User: How does this antibody Fv sit on its target, a Rhabditida protein containing a prokaryotic-type class I peptide chain release factor domain?

Target: MILKWAMFRRTFATPKQKLKGYKFPEVKKDDCEQKYISGWGPGGQKVNTAQNAVQLTHRPTGTVVKVHESRLLPKNIEIAFDRMKFVLDRQINGENCYEEQLKRLQQAKEVKANKKRDQARREKEVFKKELEEKNIEE

Starting design: VH: QVQLVQSGAEVKKPGASVKVSCKAFGYTFTDHAMHWVRQAPGQGLEWVGWIRPNKGQTNYAQKFQGRVTMTRDTSISTAYMELSRLRSDDTAVYYCARNKFGRRFDNAFDYWGQGTMVTVSS VL: DIQMTQSPSSVSASVGDRVTIACRASQSVSSYFNWYQQRPGKAPQLLIYAISNKQSGVPSRFSGSGSGTDFTLTINSLQPEDFATYYCQQGADFPFTFGGGTKLEIK

Predicted starting complex, target first:
């Protein structure tokens, strides 16, 4: 085996791995107001519905996130806070937010791969034409 | 150094509109929210609203909702506040003020423009 | 809306005095609480942010304290340039609101 382990690791870092040290803005629970979006609002529940939707409001920014993805309220609360983190990151950091940085890294990797494929195709076509010119057969 | 320079004083009649500009110097304009605060003669400070220059997101105090529009032009680092259907009680000095924090949600205003006097009289 | 109540509305004091200005929020503002100084004819200037942190360039004689709903600005050894109106402000919830102001006059 002629490849070294350390060189192999360095060559294959994914876009997410390159962003491993990213610092999201802090979303404090005390800064947020939770409301349950349902036909049974606070104090009322319908037995046959799984509407445990949550509306999370981040009061210092006025940002609102609504989540209705799980039948379990605690899970939707968890999802809401995670989503709020990404939304607020975008609001504060704009072009430098995690999602935009990840997008740019993914696009750059794709562009580099396309250039390699295009170069290989052009080289193959040049070689093929040269072979055809030199192969004067019957 | 950070500096905010506002447009000049305006005299308007009731029912008109006014648009105040605030040009930012000395920092990355898109990194900090811009607040607008007004002060009627001899009175205290009243928050009007804010704009985040990167995407143009706004939030307005309810009493101005429907009458105020905040915009910006990131190419010249300038924020704008337009107030329509002016009344005599809109007479005030209007300040732009930068949010101190770009990556925190604290709302503290560390640099202020010089103020723009808007007088509404019949 | 969160109402900010300042007291006193005015105070007369001499150079060298210690002055204390109080501000009460109608509900908790956590640490999102700030103080401003406004000299006559000038824009406000940030003095204290997040309860007790002095803004760059603010003299050591200024200090802020408090928690939750009750906050205090203290000026030790009052100087002639401290003659101004002082405002508290909350940044915890929209709309952001200011106290009514405390006018500090020199005797």
């Amino acid at each position: 085996m002629i490849l070294k382990w350390a060189m192999f690791r360095r060559t294959f870092a994914t876009p997410k791995q390159k962003l491993k040290g990213y610092k999201f803005p802090e979303v404090k629970k005390d800064d947020c107001e939770q409301k349950y979006i349902s036909g049974w609002g606070p104090g009322g529940q319908k037995v046959n519905t799984a509407q445990n939707a949550v509306q999370l409001t981040h009061r210092p920014t006025g940002t609102v996130v609504k989540v209705h993805e799980s039948r379990l309220l605690p899970k939707n609360i968890e999802i809401a806070f995670d989503r709020m983190k990404f939304v607020l990151d975008r609001q504060i950091n704009g072009e430098n937010c995690y999602e935009e940085q990840l997008k740019r890294l993914q696009q750059a990797k794709e562009v580099k791969a396309n250039k390699k494929r295009d170069q290989a195709r052009r080289e193959k076509e040049v070689f093929k034409k040269e072979l055809e010119e030199k192969n004067i057969e019957e | 150094q950070v500096q905010l320079v506002q447009s000049g004083a305006e005299v308007k009649k009731p029912g008109a509109s006014v648009k105040v500009s605030c040009k930012a110097f000395g920092y990355t304009f898109t990194d900090h929210a811009m607040h607008w605060v007004r002060q009627a003669p001899g009175q205290g400070l009243e928050w009007v609203g804010w704009i985040r220059p990167n995407k143009g997101q706004t939030n307005y105090a309810q009493k101005f909702q429907g009458r105020v529009t905040m915009t910006r032009d990131t190419s010249i680092s300038t924020a704008y506040m337009e107030l329509s259907r002016l009344r005599s009680d809109d007479t005030a000095v209007y300040y732009c003020a930068r949010n101190k924090f770009g990556r925190r949600f604290d709302n503290a205003f560390d640099y202020w423009g010089q103020g723009t006097m808007v007088t509404v009289s019949s | 809306d969160i109402q900010m109540t300042q007291s006193p509305s005015s105070v007369s004091a001499s150079v060298g005095d210690r002055v204390t200005i109080a501000c009460r929020a109608s509900q908790s503002v956590s640490s999102y609480f700030n103080w401003y100084q406004q000299r006559p004819g000038k824009a406000p200037q940030l003095l204290i942010y997040a309860i007790s942190n002095k803004q760059s360039g603010v003299p050591s004689r200024f200090s802020g304290s408090g928690s939750g709903t009750d906050f205090t600005l203290t000026i030790n050894s009052l100087q002639p340039e401290d003659f101004a109106t002082y405002y508290c402000q909350q940044g915890a919830d929209f709309p952001f609101t200011f106290g009514g102001g405390t006018k500090l006059e020199i005797k």

Model: All structures and outcomes here are computed, not measured. Binder residues carry H: or L: for the heavy or light chain, target residues have no prefix, and numbering runs sequentially along each chain.

In CDR-H3, H:Phe105 nestles among Pro25, His58, Thr61, Leu88 and Ile92. H:Arg103 hydrogen-bonds to Asn93 and the Lys23 backbone, and H:Asn107 to the Pro60 backbone. L:Tyr32 hydrogen-bonds to Asp31, L:Asp93 meets Arg59, and L:Phe94 lies against Thr61 and Gly62.

User: What does H:Phe105 to Leu do?

Model: It removes the aromatic ring from that largely nonpolar cluster. Predicted affinity is far lower than for the start, and no reliable pose emerges. Leucine is hydrophobic too, so size and shape probably matter.

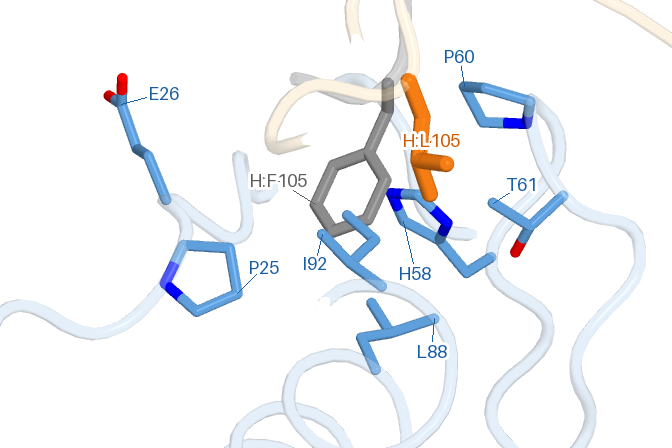
H:Phe105 to Leu is overlaid on the earlier pose, with the old side chain gray, the new one orange and target residues, including Pro25, His58 and Leu88, blue. Here and below, any dashes link polar atoms that lie close in one sampled model; the description keeps to bonds found in a majority of the models.

User: And H:Phe105 to His?

Model: This offers the same cluster a different ring. By the model, the variant is much less likely to bind, and its placement is uncertain. A smaller, more polar ring may suit these neighbors poorly.

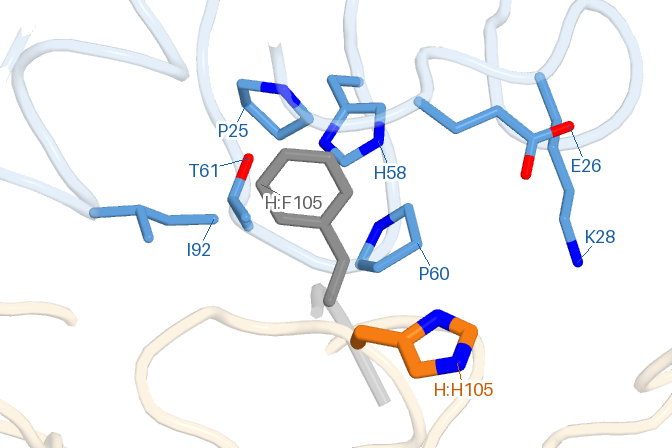
H:Phe105 to His is overlaid on the earlier pose near Pro25, His58 and Ile92.

User: What about H:Arg104 to Gly with H:Asn107 to Thr?

Model: H:Arg104 has no consistent contact, while H:Asn107 bonds to the Pro60 backbone. The pair is predicted to destabilize the complex greatly, leaving no dependable pose. Losing that bond or loosening the loop with glycine could be responsible.

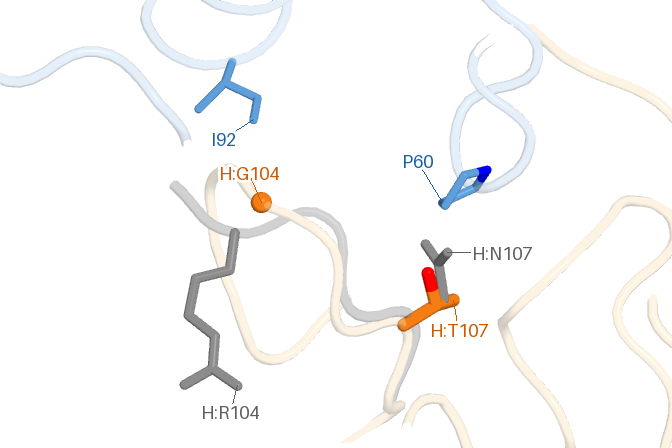
H:Arg104 to Gly and H:Asn107 to Thr appear on the earlier pose with Pro60 and Ile92.

User: H:Asn54 to Glu with H:Arg103 to Tyr?

Model: H:Asn54, in CDR-H2, grazes Gly94, and H:Arg103 touches Ile92 besides bonding to Lys23 and Asn93. Predicted affinity is much lower, with no clear pose. Tyrosine may fail to replace arginine's hydrogen bonds, though the added negative charge could also contribute.

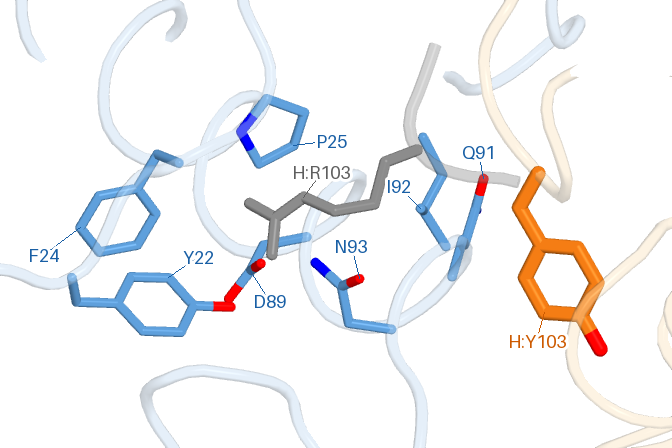
H:Arg103 to Tyr is set on the earlier pose near Phe24, Ile92 and Asn93.

User: H:Phe105 to Gln with H:Asn107 to Phe?

Model: These replace both the ring beside Leu88 and the amide bonded to Pro60. The model makes binding far less likely and cannot place the variant reliably. Each site plausibly gets unsuitable chemistry, but the effects cannot be separated.

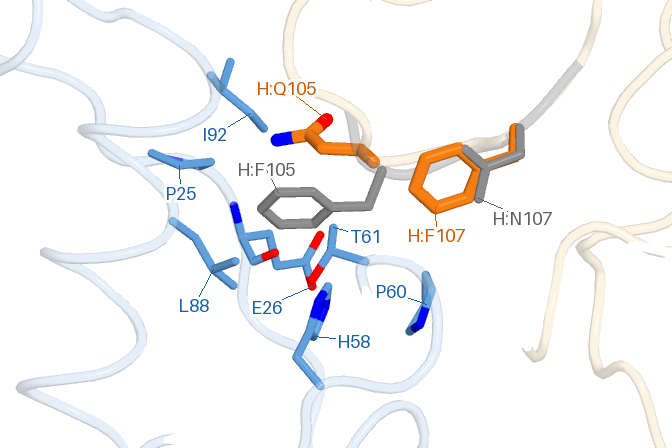
H:Phe105 to Gln and H:Asn107 to Phe are overlaid on the earlier pose around Pro25, Pro60 and Leu88.

User: H:Lys55 to Ser with L:Ser30 to Arg?

Model: Neither original residue, in CDR-H2 and CDR-L1 respectively, keeps a target contact. Predicted affinity is far higher, and this variant becomes the current lead.

H:Ser55 rests against Gln91 and hydrogen-bonds to its backbone. L:Arg30 does likewise with Asp30 and forms a salt bridge with Asp31, despite the positive Arg59 nearby. H:Asn54 gains bonds to the Ile92 and Asn93 backbones, while L:Phe94 loses contact with Thr61. Added anchoring on both chains probably explains the gain, though neither edit can take sole credit.

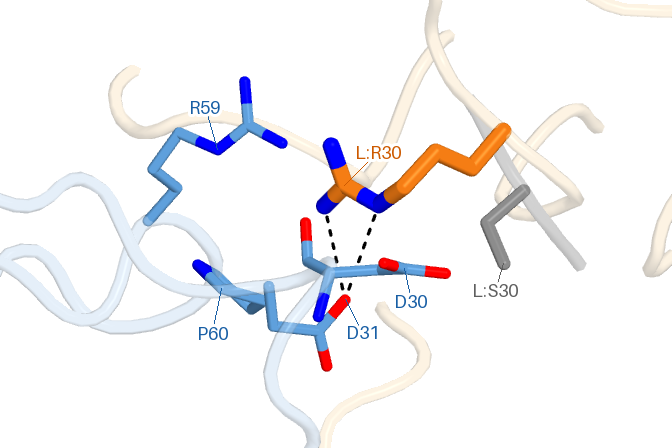
L:Ser30 to Arg is shown with Asp30, Asp31, Arg59 and Pro60.

User: H:Phe105 to Ile with L:Tyr32 to Lys?

Model: In the current lead, H:Phe105's cluster also includes Pro60, and L:Tyr32 lies against Asp31 and bonds to it. The edits are predicted to destabilize the complex severely, and no trustworthy pose results. Lysine's attraction to aspartate seemingly cannot offset losing both rings.

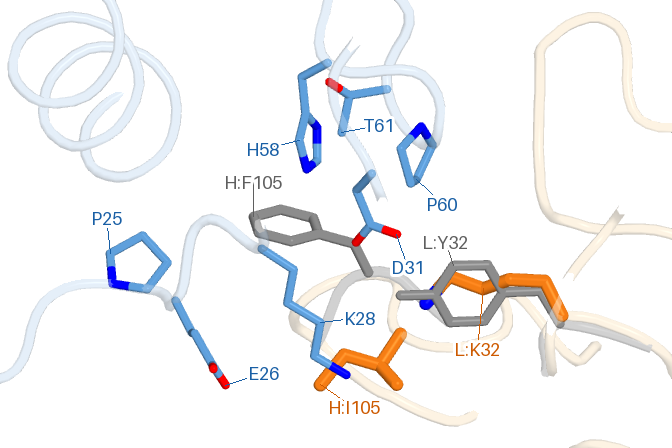
H:Phe105 to Ile and L:Tyr32 to Lys appear on the earlier pose near Pro25, Asp31 and His58.

User: How about H:Arg52 to Thr with H:Asn59 to Asp?

Model: Within CDR-H2, H:Arg52 leans on the helical residues Gln91 and Ile92, and H:Asn59 just brushes Thr61. Binding is much less likely by the model, with the pose unresolved. Threonine may be too short to reach the helix, or aspartate's charge may be unwelcome.

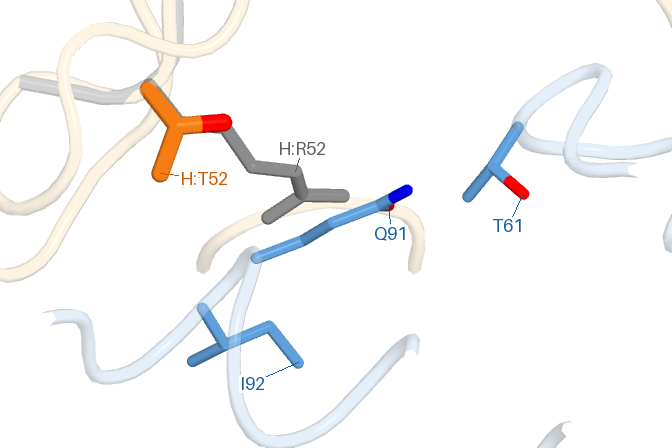
H:Arg52 to Thr is overlaid on the earlier pose beside Thr61, Gln91 and Ile92.

User: L:Lys54 to Leu?

Model: This CDR-L2 lysine makes no lasting contact. Predicted affinity is about the same, so the edit is not kept. Leucine also stays clear of the target, which probably explains why.

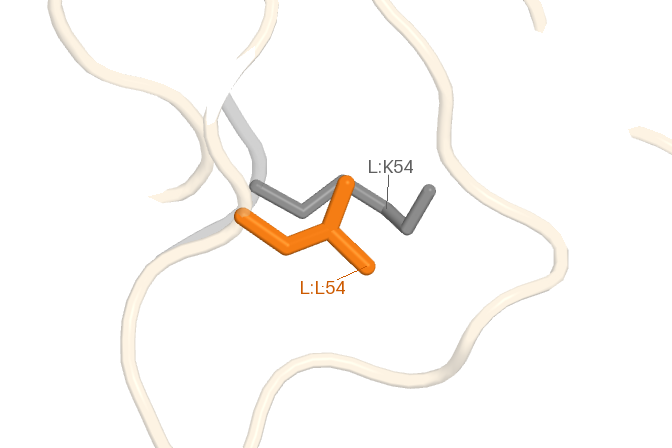
L:Lys54 to Leu is shown with no target residue near enough to draw.

User: H:Asn54 to Gln with L:Tyr32 to Gln?

Model: H:Asn54 bonds to the Ile92 and Asn93 backbones, and L:Tyr32 to Asp31. This variant has far lower predicted affinity. Neither glutamine holds a contact, and the pose shifts: H:Arg103 loses its bond to Lys23, H:Asn107 its bond to Pro60, and H:Phe105 its Pro60 contact. One or both original residues may help keep CDR-H3 aligned.

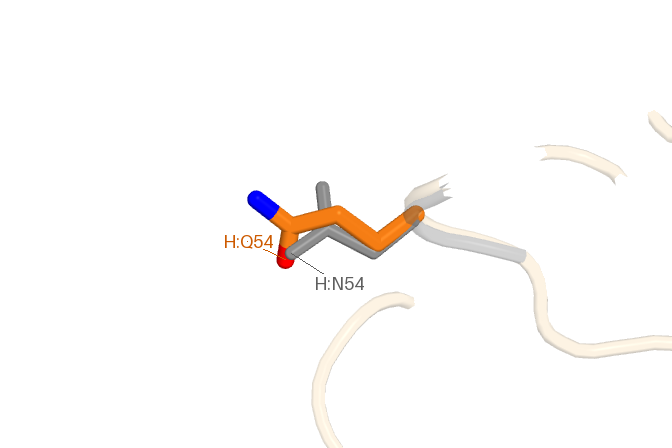
H:Asn54 to Gln is shown with the old binder overlaid on the new pose and no target residue within drawing range.

User: L:Ala92 to Glu?

Model: This CDR-L3 alanine only skims Arg59 and Pro60. The edit is predicted to destabilize the complex strongly and yields no convincing pose. Glutamate might seem a partner for Arg59, but there may be too little room.

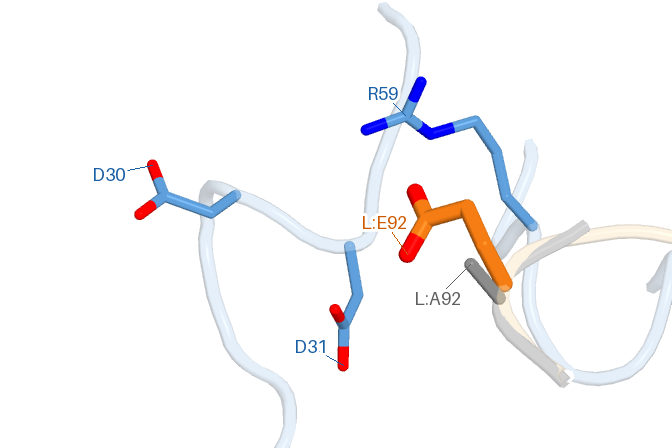
L:Ala92 to Glu is set on the earlier pose near Asp30, Asp31 and Arg59.

User: L:Arg30 to Asn?

Model: The arginine bonds to the Asp30 backbone and pairs with Asp31. Without it, the design is far less likely to bind, by the model, and has no settled pose. Asparagine presumably lacks the reach and charge for this acidic patch.

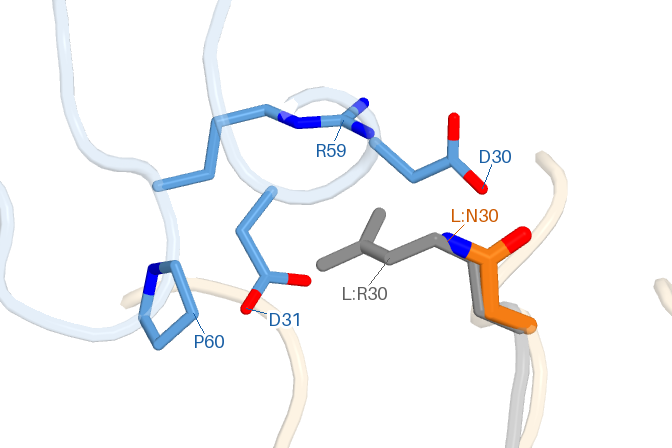
L:Arg30 to Asn is overlaid on the earlier pose beside Asp30, Asp31 and Arg59.

User: L:Phe94 to Ile?

Model: This CDR-L3 residue touches Gly62 and shares a backbone-to-backbone hydrogen bond with Arg59. Predicted affinity is higher, making this the current lead. Isoleucine trades those contacts for one with Thr61, and H:Asn59 gains a bond to the Thr61 backbone, although L:Phe96 loses touch with Pro60. The smaller side chain may let this target loop settle nearer the heavy chain.

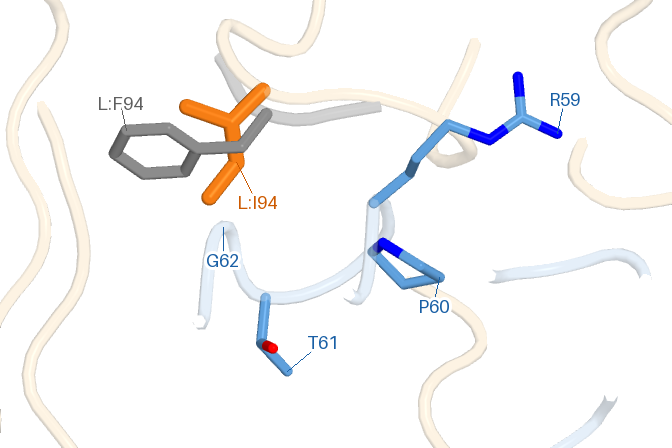
L:Phe94 to Ile is shown with Arg59, Pro60, Thr61 and Gly62.

User: H:Arg52 to Phe?

Model: The arginine lies against Gln91 and Ile92 and now also hydrogen-bonds to Gln91. Predicted stability is essentially unchanged, so the current lead keeps arginine. Phenylalanine preserves the packing, but that bond disappears, as does H:Asn54's bond to Asn93. Bulk may matter more here than charge.

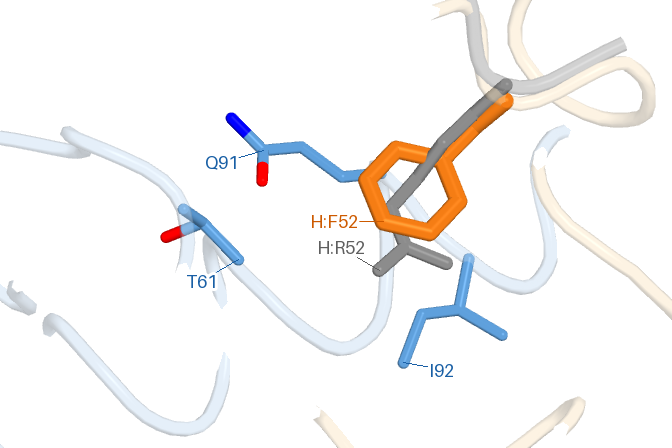
H:Arg52 to Phe is shown beside Thr61, Gln91 and Ile92.

User: H:Gln57 to Ala?

Model: This CDR-H2 glutamine rests against Gln91. The edit is predicted to stabilize the complex and joins the current lead. Alanine still touches Gln91, H:Trp50 and H:Asn59 gain bonds to the Thr61 and Gly62 backbones respectively, and L:Ile94 forms the backbone bond with Arg59. Trimming the side chain perhaps lets its neighbors fit more closely.

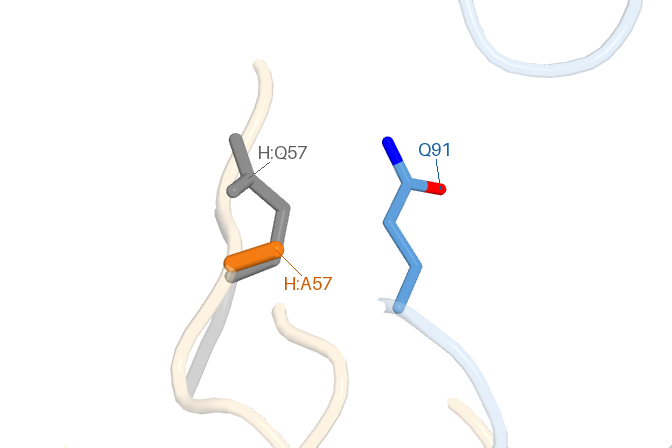
H:Gln57 to Ala is shown with Gln91.

User: Which design ranks best, and what does this target want?

Model: The best carries H:Lys55 to Ser, H:Gln57 to Ala, L:Ser30 to Arg and L:Phe94 to Ile. Its predicted affinity is far higher than the start's, and its interface is confidently modelled.

Final design: VH: QVQLVQSGAEVKKPGASVKVSCKAFGYTFTDHAMHWVRQAPGQGLEWVGWIRPNSGATNYAQKFQGRVTMTRDTSISTAYMELSRLRSDDTAVYYCARNKFGRRFDNAFDYWGQGTMVTVSS VL: DIQMTQSPSSVSASVGDRVTIACRASQSVRSYFNWYQQRPGKAPQLLIYAISNKQSGVPSRFSGSGSGTDFTLTINSLQPEDFATYYCQQGADIPFTFGGGTKLEIK

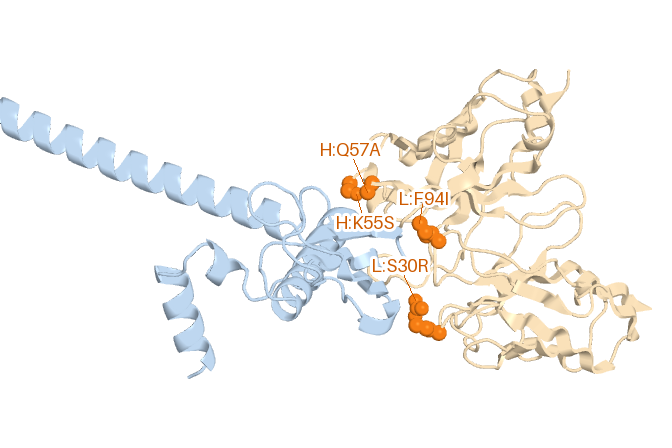
The whole final complex shows the target in pale blue, the binder in pale orange and side chains that differ from the start as orange spheres.

The predictions favor phenylalanine at H:105, amid Pro25, His58, Leu88 and Ile92, and a long, positive arginine at L:30 facing Asp30 and Asp31. They also favor hydrogen bonds to the target's backbone from H:Asn54, H:Ser55, H:Arg103 and H:Asn107, and L:Tyr32 against Asp31, though the evidence for these comes from paired edits. Alanine at H:57 and isoleucine at L:94 appear to help H:Trp50 and H:Asn59 reach the backbone around Thr61, while H:52 accepts either bulky arginine or phenylalanine. The predictions argue against smaller or more polar residues at H:105, a short neutral one at L:30, and glutamate in place of the small L:Ala92.